Interviewer: Which surface does this nanobody cover on its target, the CUB domain of a bone morphogenetic protein 1 homolog from Strongylocentrotus purpuratus?

The target sequence is CGGHIERESGTLQSPNYPDDYHPSKECVWLITMPANYTVGLSFQSFEIERHETCIYDYVEVRDGHEDTSPLIGRYCGYFIPDDIKSTGNKMMVTFVSDGSVNKGGFSADFFK

The starting binder is QVQLQESGGGLVQAGGSLRLSCAASGRGSNLNARGWFRQAPGKEREFVTAIRISDGDTNYADSVKGRFTISRDNAKNTAYLQMNSLKPEDTAVYYCAGRHGRLTERAEDWAYWGQGTQVTVSS

Computed backbone of the complex, before any changes:
Amino acid sequence: CGGHIERESGTLQSPNYPDDYHPSKECVWLITMPANYTVGLSFQSFEIERHETCIYDYVEVRDGHEDTSPLIGRYCGYFIPDDIKSTGNKMMVTFVSDGSVNKGGFSADFFK
Amino acid sequence: QVQLQESGGGLVQAGGSLRLSCAASGRGSNLNARGWFRQAPGKEREFVTAIRISDGDTNYADSVKGRFTISRDNAKNTAYLQMNSLKPEDTAVYYCAGRHGRLTERAEDWAYWGQGTQVTVSS
């Protein structure tokens, strides 16, 4: 899972989607659009183990490709996150799972 | 967001039948699994039945096998619970539940829940 993506649109999914994601996973997607376009991200399903601060299982979205890039949001639980838009042509999406939890994961579409 | 709404509950005499419906709506509501749980006063919520939407695979609690049938109408995004040969011990609030993942009998594994509908079986 994960990798560098230079397509203008597509779908990101937790491993094993639509079945439950496995524990101890880390997926990092590095999305790059053509110059002068932003990256849009829209979640179609979202079912990740709940936690007050999302420190165990989560999806994290950053405005850029670096660990130091501005954080757009970090999400867990069952509410579908609002649509997200980068400021430039790069976005990083990270999925992390920890212990033994049976949740359905997520599916999100990216687009220019 | 995903919303589940039960309907069809009510009062029925022992031996009778009742059909519950659970309509799913909202963004993300194409759930892979739909189920029914019930809770009688003073008891924990217990598994009744579940169905996998993609292939119709089902699971039933032993206490309802042969009497209850779960089904789905994918066009209406609705799950049904047909309850036959009802007994006073079936009296409970019935909750429909949903999740994207696999079938499970554990209530804590289900992400989405309806508000519940009362079923009362009189003797």

Designer: A stretch of strand, Ser42 to Glu47, and neighbouring loops bearing acidic residues such as Asp20 and Asp83 and hydrophobic ones such as Tyr78 and Ile80. Numbering is sequential along each chain, not an antibody scheme. All structures and outcomes here are computed, not measured.

Interviewer: We begin in the binder's CDR3 with His100→Val. The histidine lies against target Ser45, Glu47 and Gly104.

Designer: A predicted gain, so this becomes the parent, the design later steps build on. Valine keeps a backbone hydrogen bond to Glu47 and trades Ser45 for target Tyr17 and Pro18, which probably suit a compact hydrophobic group.

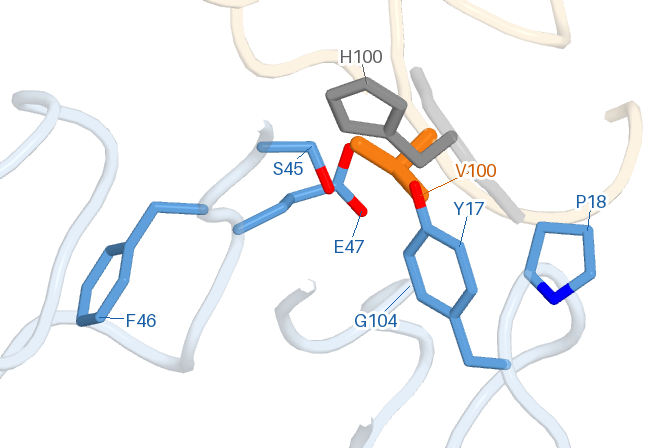
His100→Val near target Tyr17, Pro18 and Glu47, with the old side chain gray, the new orange and target residues blue. The close-ups each come from a single predicted structure, whose polar contacts are dashed; a bond that most other predictions lack is treated as absent in the text.

Interviewer: What about Arg27→Leu with Arg99→Lys? In CDR1, Arg27 touches target Ile80, bonds to Pro81's backbone and pairs with Asp83. In CDR3, Arg99 forms salt bridges with target Asp20 and Glu47 and bonds to Asn102's backbone.

Designer: A large predicted loss, with no reliable binding pose. Leucine cannot pair with an acid, and lysine may bridge two less well than arginine.

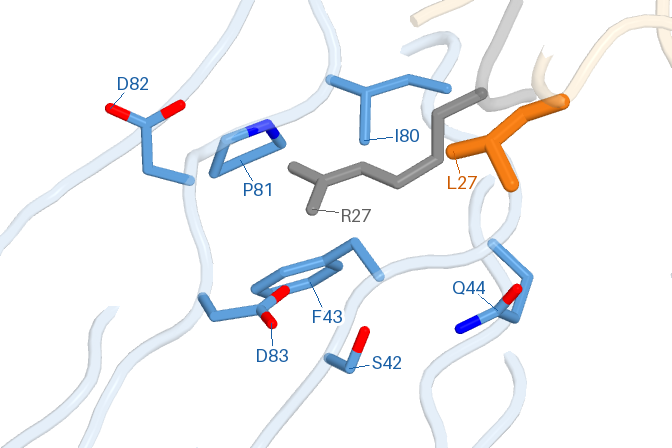
Arg27→Leu near target Ile80 and Asp83.

Interviewer: And Arg99→Gly with Arg102→Met? Both binder arginines pair with target Asp20.

Designer: The modelled interaction gets much weaker, and placement is uncertain. Asp20 loses both positive partners, a plausible cause.

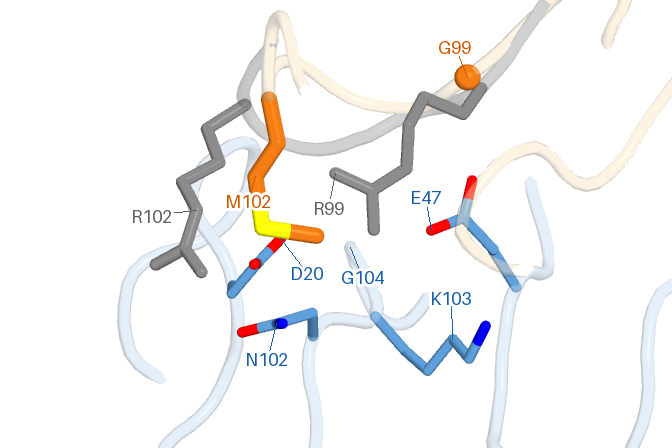
Arg99→Gly and Arg102→Met overlaid on the parent's pose, near target Asp20 and Glu47.

Interviewer: Next is Arg99→Gln, at the same salt bridges, with Gly101→Tyr. That glycine grazes target Pro18, Asp20, Glu47 and Gly104.

Designer: This is predicted to be very damaging, leaving no dependable pose. Glutamine lacks the charge, and tyrosine may not fit.

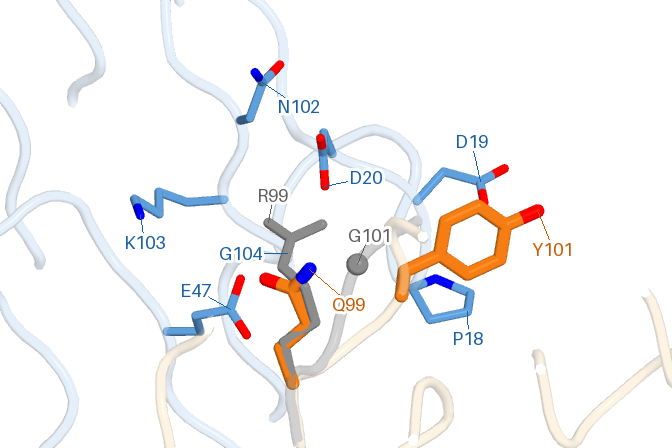
Arg99→Gln and Gly101→Tyr overlaid on the parent's pose, near target Pro18, Asp20 and Glu47.

Interviewer: Gly28→Glu with Tyr112→Lys? Gly28 brushes target Gln44 and Ile80. Tyr112 rests on target Tyr78 and bonds to the backbones of Phe46 and Tyr78.

Designer: A large predicted loss, without a settled pose. Losing the aromatic ring could explain it, as could adding an acid near an acidic surface.

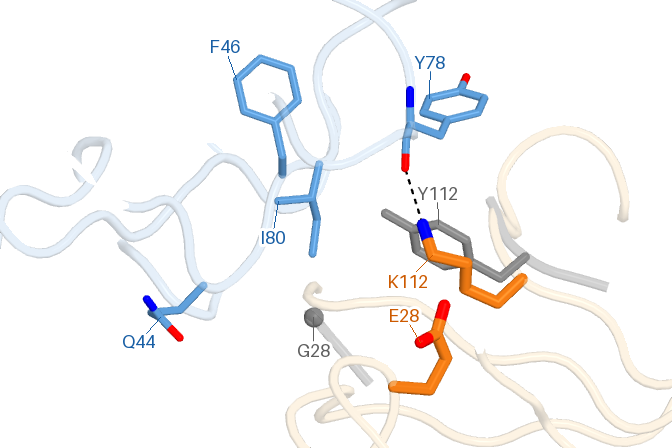
Tyr112→Lys and Gly28→Glu near target Gln44, Tyr78 and Ile80.

Interviewer: How about Arg27→Phe and Arg99→Tyr, the partners of target Asp83, Asp20 and Glu47?

Designer: The modelled interaction weakens sharply, and no convincing pose emerges. Neither ring can replace a salt bridge.

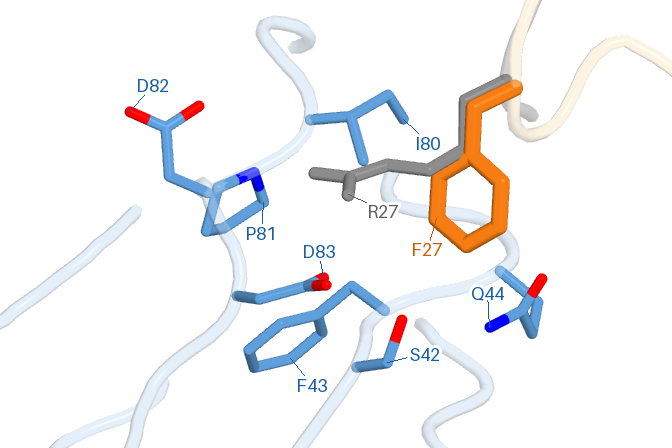
Arg27→Phe overlaid on the parent's pose, near target Ile80 and Asp83.

Interviewer: Then Gly28→Leu, beside target Gln44 and Ile80, with Arg102→His, at the bridge to Asp20?

Designer: Predicted to be very damaging, with the pose unresolved. Leucine may crowd the surface, though the two swaps cannot be separated.

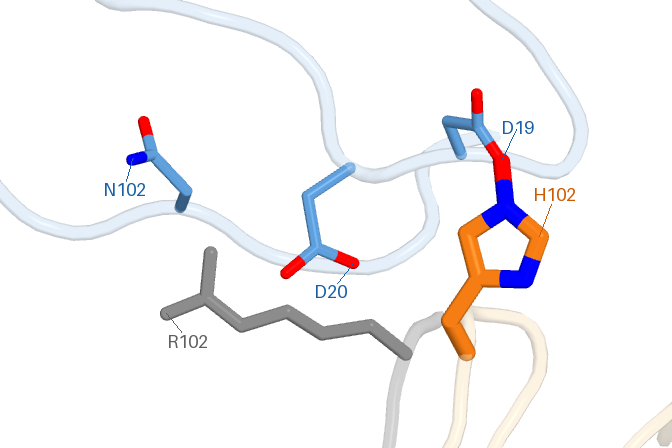
Arg102→His near target Asp19 and Asp20.

Interviewer: Gly101→Val with Asp109→Glu? The glycine skims target Pro18 and Asp20, and the aspartate only just reaches target Lys103.

Designer: A large predicted loss, again with no trustworthy pose. CDR3 may need glycine's small size or flexibility, but the longer acid could also contribute.

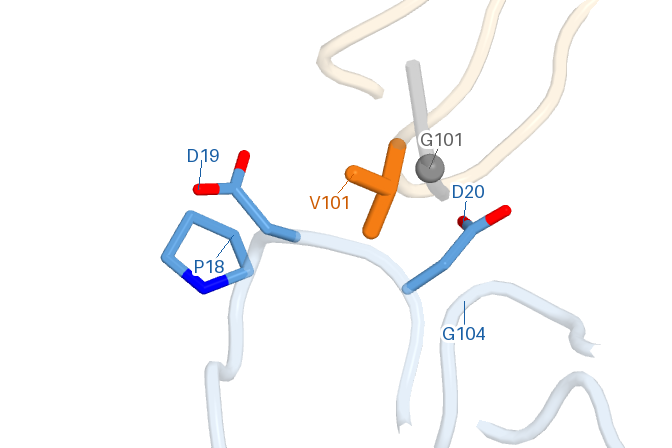
Gly101→Val near target Pro18, Asp20 and Gly104.

Interviewer: Now Arg27→Lys with Arg102→Ser, where the arginines pair with target Asp83 and Asp20 respectively.

Designer: The modelled interaction gets stronger, and both swaps enter the parent. Lysine keeps the Ile80, Pro81 and Asp83 contacts, serine's backbone bonds to Asp20, and binder Gln1 regains packing on Ile80. The salt bridge from position 102 seems dispensable, perhaps because Arg99 still serves Asp20.

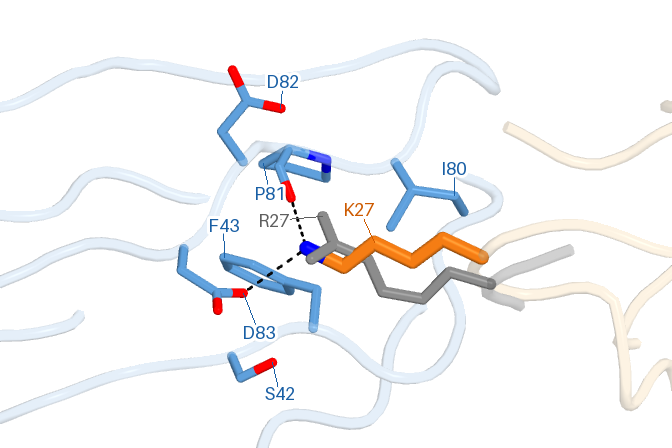
Arg27→Lys near target Ile80, Pro81 and Asp83.

Interviewer: What of Asp109→Ile with Tyr112→Ser? Asp109 now lies against target Asn102, and Tyr112 against Tyr78.

Designer: A large predicted loss. Isoleucine still touches Asn102, but serine makes no lasting contact, so the missing ring is a likely contributor.

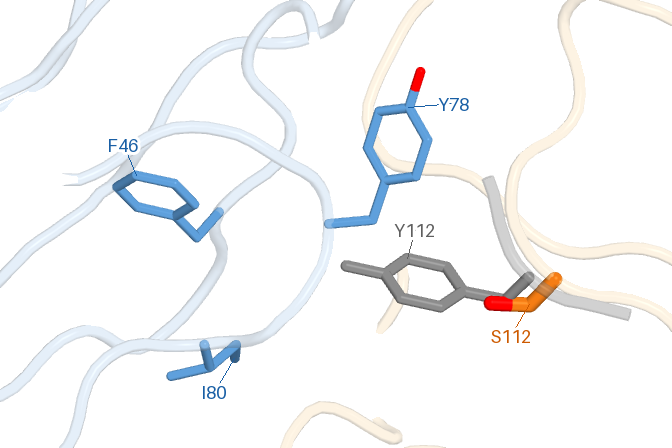
Tyr112→Ser near target Phe46 and Tyr78.

Interviewer: Asn32→His with Tyr112→Phe? In CDR1, Asn32 meets target Pro18, while Tyr112 has its Tyr78 packing and two hydrogen bonds.

Designer: The pair is predicted to be advantageous and is carried forward. Histidine stays on Pro18, phenylalanine stays on Tyr78 without the hydrogen bonds, and binder Ser102 gains a bond to target Asp19. The ring apparently matters more than the hydroxyl, though neither swap can take sole credit.

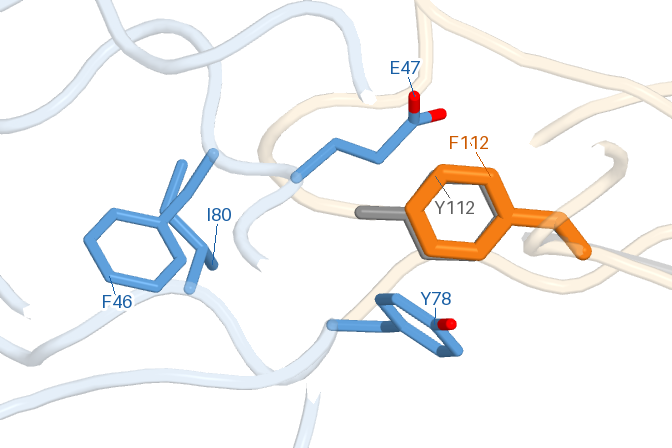
Tyr112→Phe near target Phe46 and Tyr78.

Interviewer: Arg106→Thr with Asp109→Phe? Arg106 hardly reaches target Asn102, while Asp109 now both touches and hydrogen-bonds to it.

Designer: The modelled interaction gets far weaker. Threonine has no stable contact, and phenylalanine merely brushes target Lys103. Losing the Asn102 bond may be part of the cost.

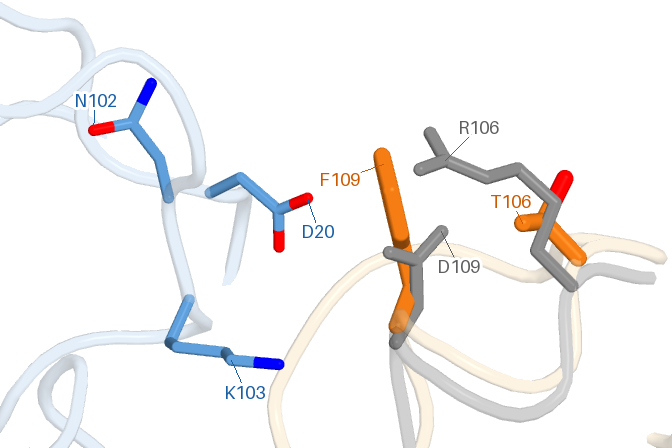
Asp109→Phe and Arg106→Thr near target Asn102 and Lys103.

Interviewer: Gly28→Ser, by target Gln44 and Ile80, with Val100→Phe, where valine sits on Tyr17, Glu47 and Gly104?

Designer: A predicted loss. Serine bonds to Gln44's backbone and touches Ile80, and binder His32 bonds to Pro18's backbone. But phenylalanine gives up Tyr17 and Gly104 for Ser45, which the original histidine also touched. A ring may be too bulky for valine's niche.

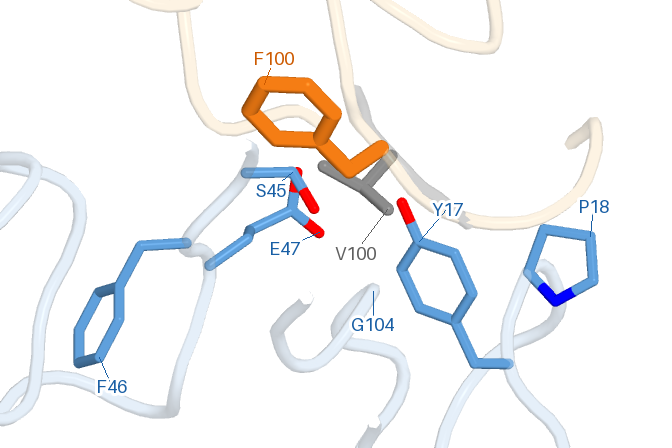
Val100→Phe near target Tyr17, Ser45 and Glu47.

Interviewer: His32→Arg, on target Pro18, with Arg106→Asp, at the fringe of Asn102?

Designer: Predicted to be very damaging. Arginine keeps Pro18 and adds a salt bridge to target Asp19, while aspartate holds no contact. The contacts don't explain the loss; Arg106 might support CDR3's shape.

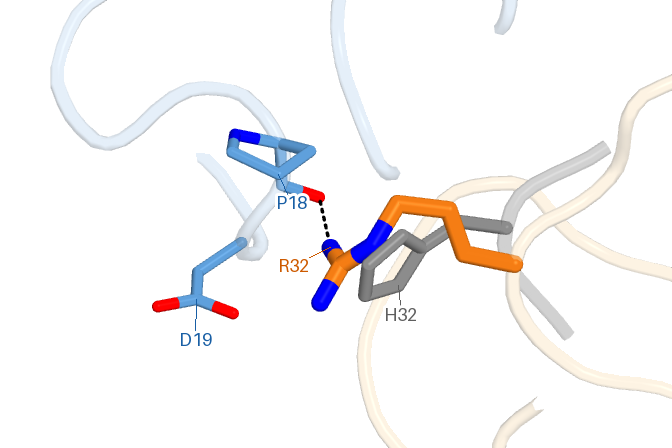
His32→Arg near target Pro18 and Asp19.

Interviewer: And Asp109→Tyr alone, replacing the hydrogen-bond partner of target Asn102?

Designer: A large predicted loss. Tyrosine lies on target Val101 instead. Binder Val100 picks up Pro18, but Arg99 loses its bond to Asn102 and Ser102 its bond to Asp19. Aspartate probably helps position the whole loop.

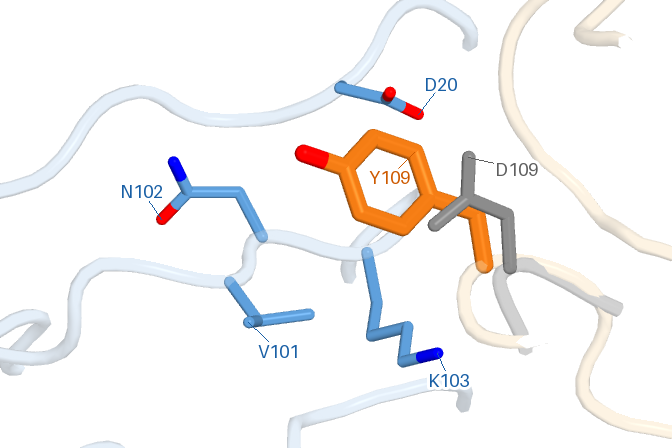
Asp109→Tyr near target Val101 and Asn102.

Interviewer: Gly28→Leu with Ala111→Gly? The glycine skirts target Gln44 and Ile80, and the alanine nestles against Glu47 and Tyr78.

Designer: The modelled interaction becomes much weaker, with no credible pose. Added bulk at 28 or the lost methyl at 111 could be responsible.

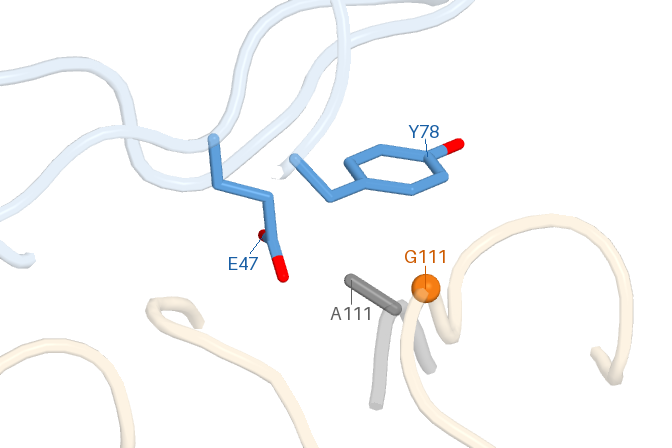
Ala111→Gly near target Glu47 and Tyr78.

Interviewer: Which design comes out best?

Designer: The one combining Arg27→Lys, Asn32→His, His100→Val, Arg102→Ser and Tyr112→Phe. It is a large predicted gain over the start, with a moderately confident interface.

Its sequence is QVQLQESGGGLVQAGGSLRLSCAASGKGSNLHARGWFRQAPGKEREFVTAIRISDGDTNYADSVKGRFTISRDNAKNTAYLQMNSLKPEDTAVYYCAGRVGSLTERAEDWAFWGQGTQVTVSS

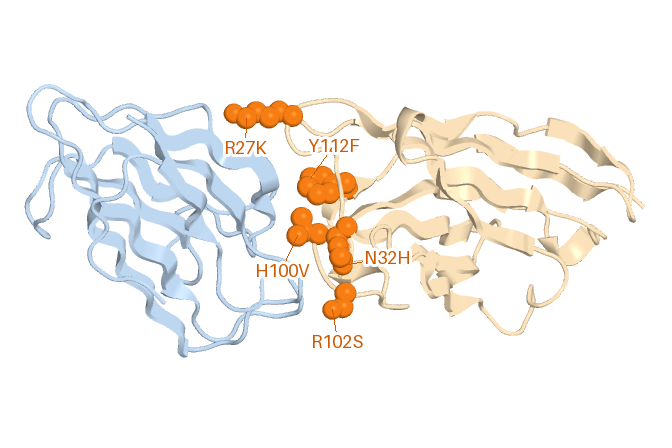
The final complex, target pale blue and binder pale orange, with changed side chains as orange spheres.

Interviewer: So what does this target want from a binder?

Designer: The predictions favor positive charge facing its acids: Arg99 for Asp20 and Glu47, and Lys27 for Asp83. They favor compact, hydrophobic Val100 against Tyr17, an aromatic ring at 112 beside Ala111 against Tyr78, and Asp109 bonding to Asn102. Binder Gln1 on Phe79 and Ile80, His32 on Pro18, Ser102 at Asp19 and Glu108's backbone at Lys103 complete the interface.

They disfavor tyrosine at 109. On the weaker evidence of paired swaps, they also argue against replacing Arg99 or Arg106, neutralizing 27, removing the ring at 112, or adding bulk at 28, 100 or 101.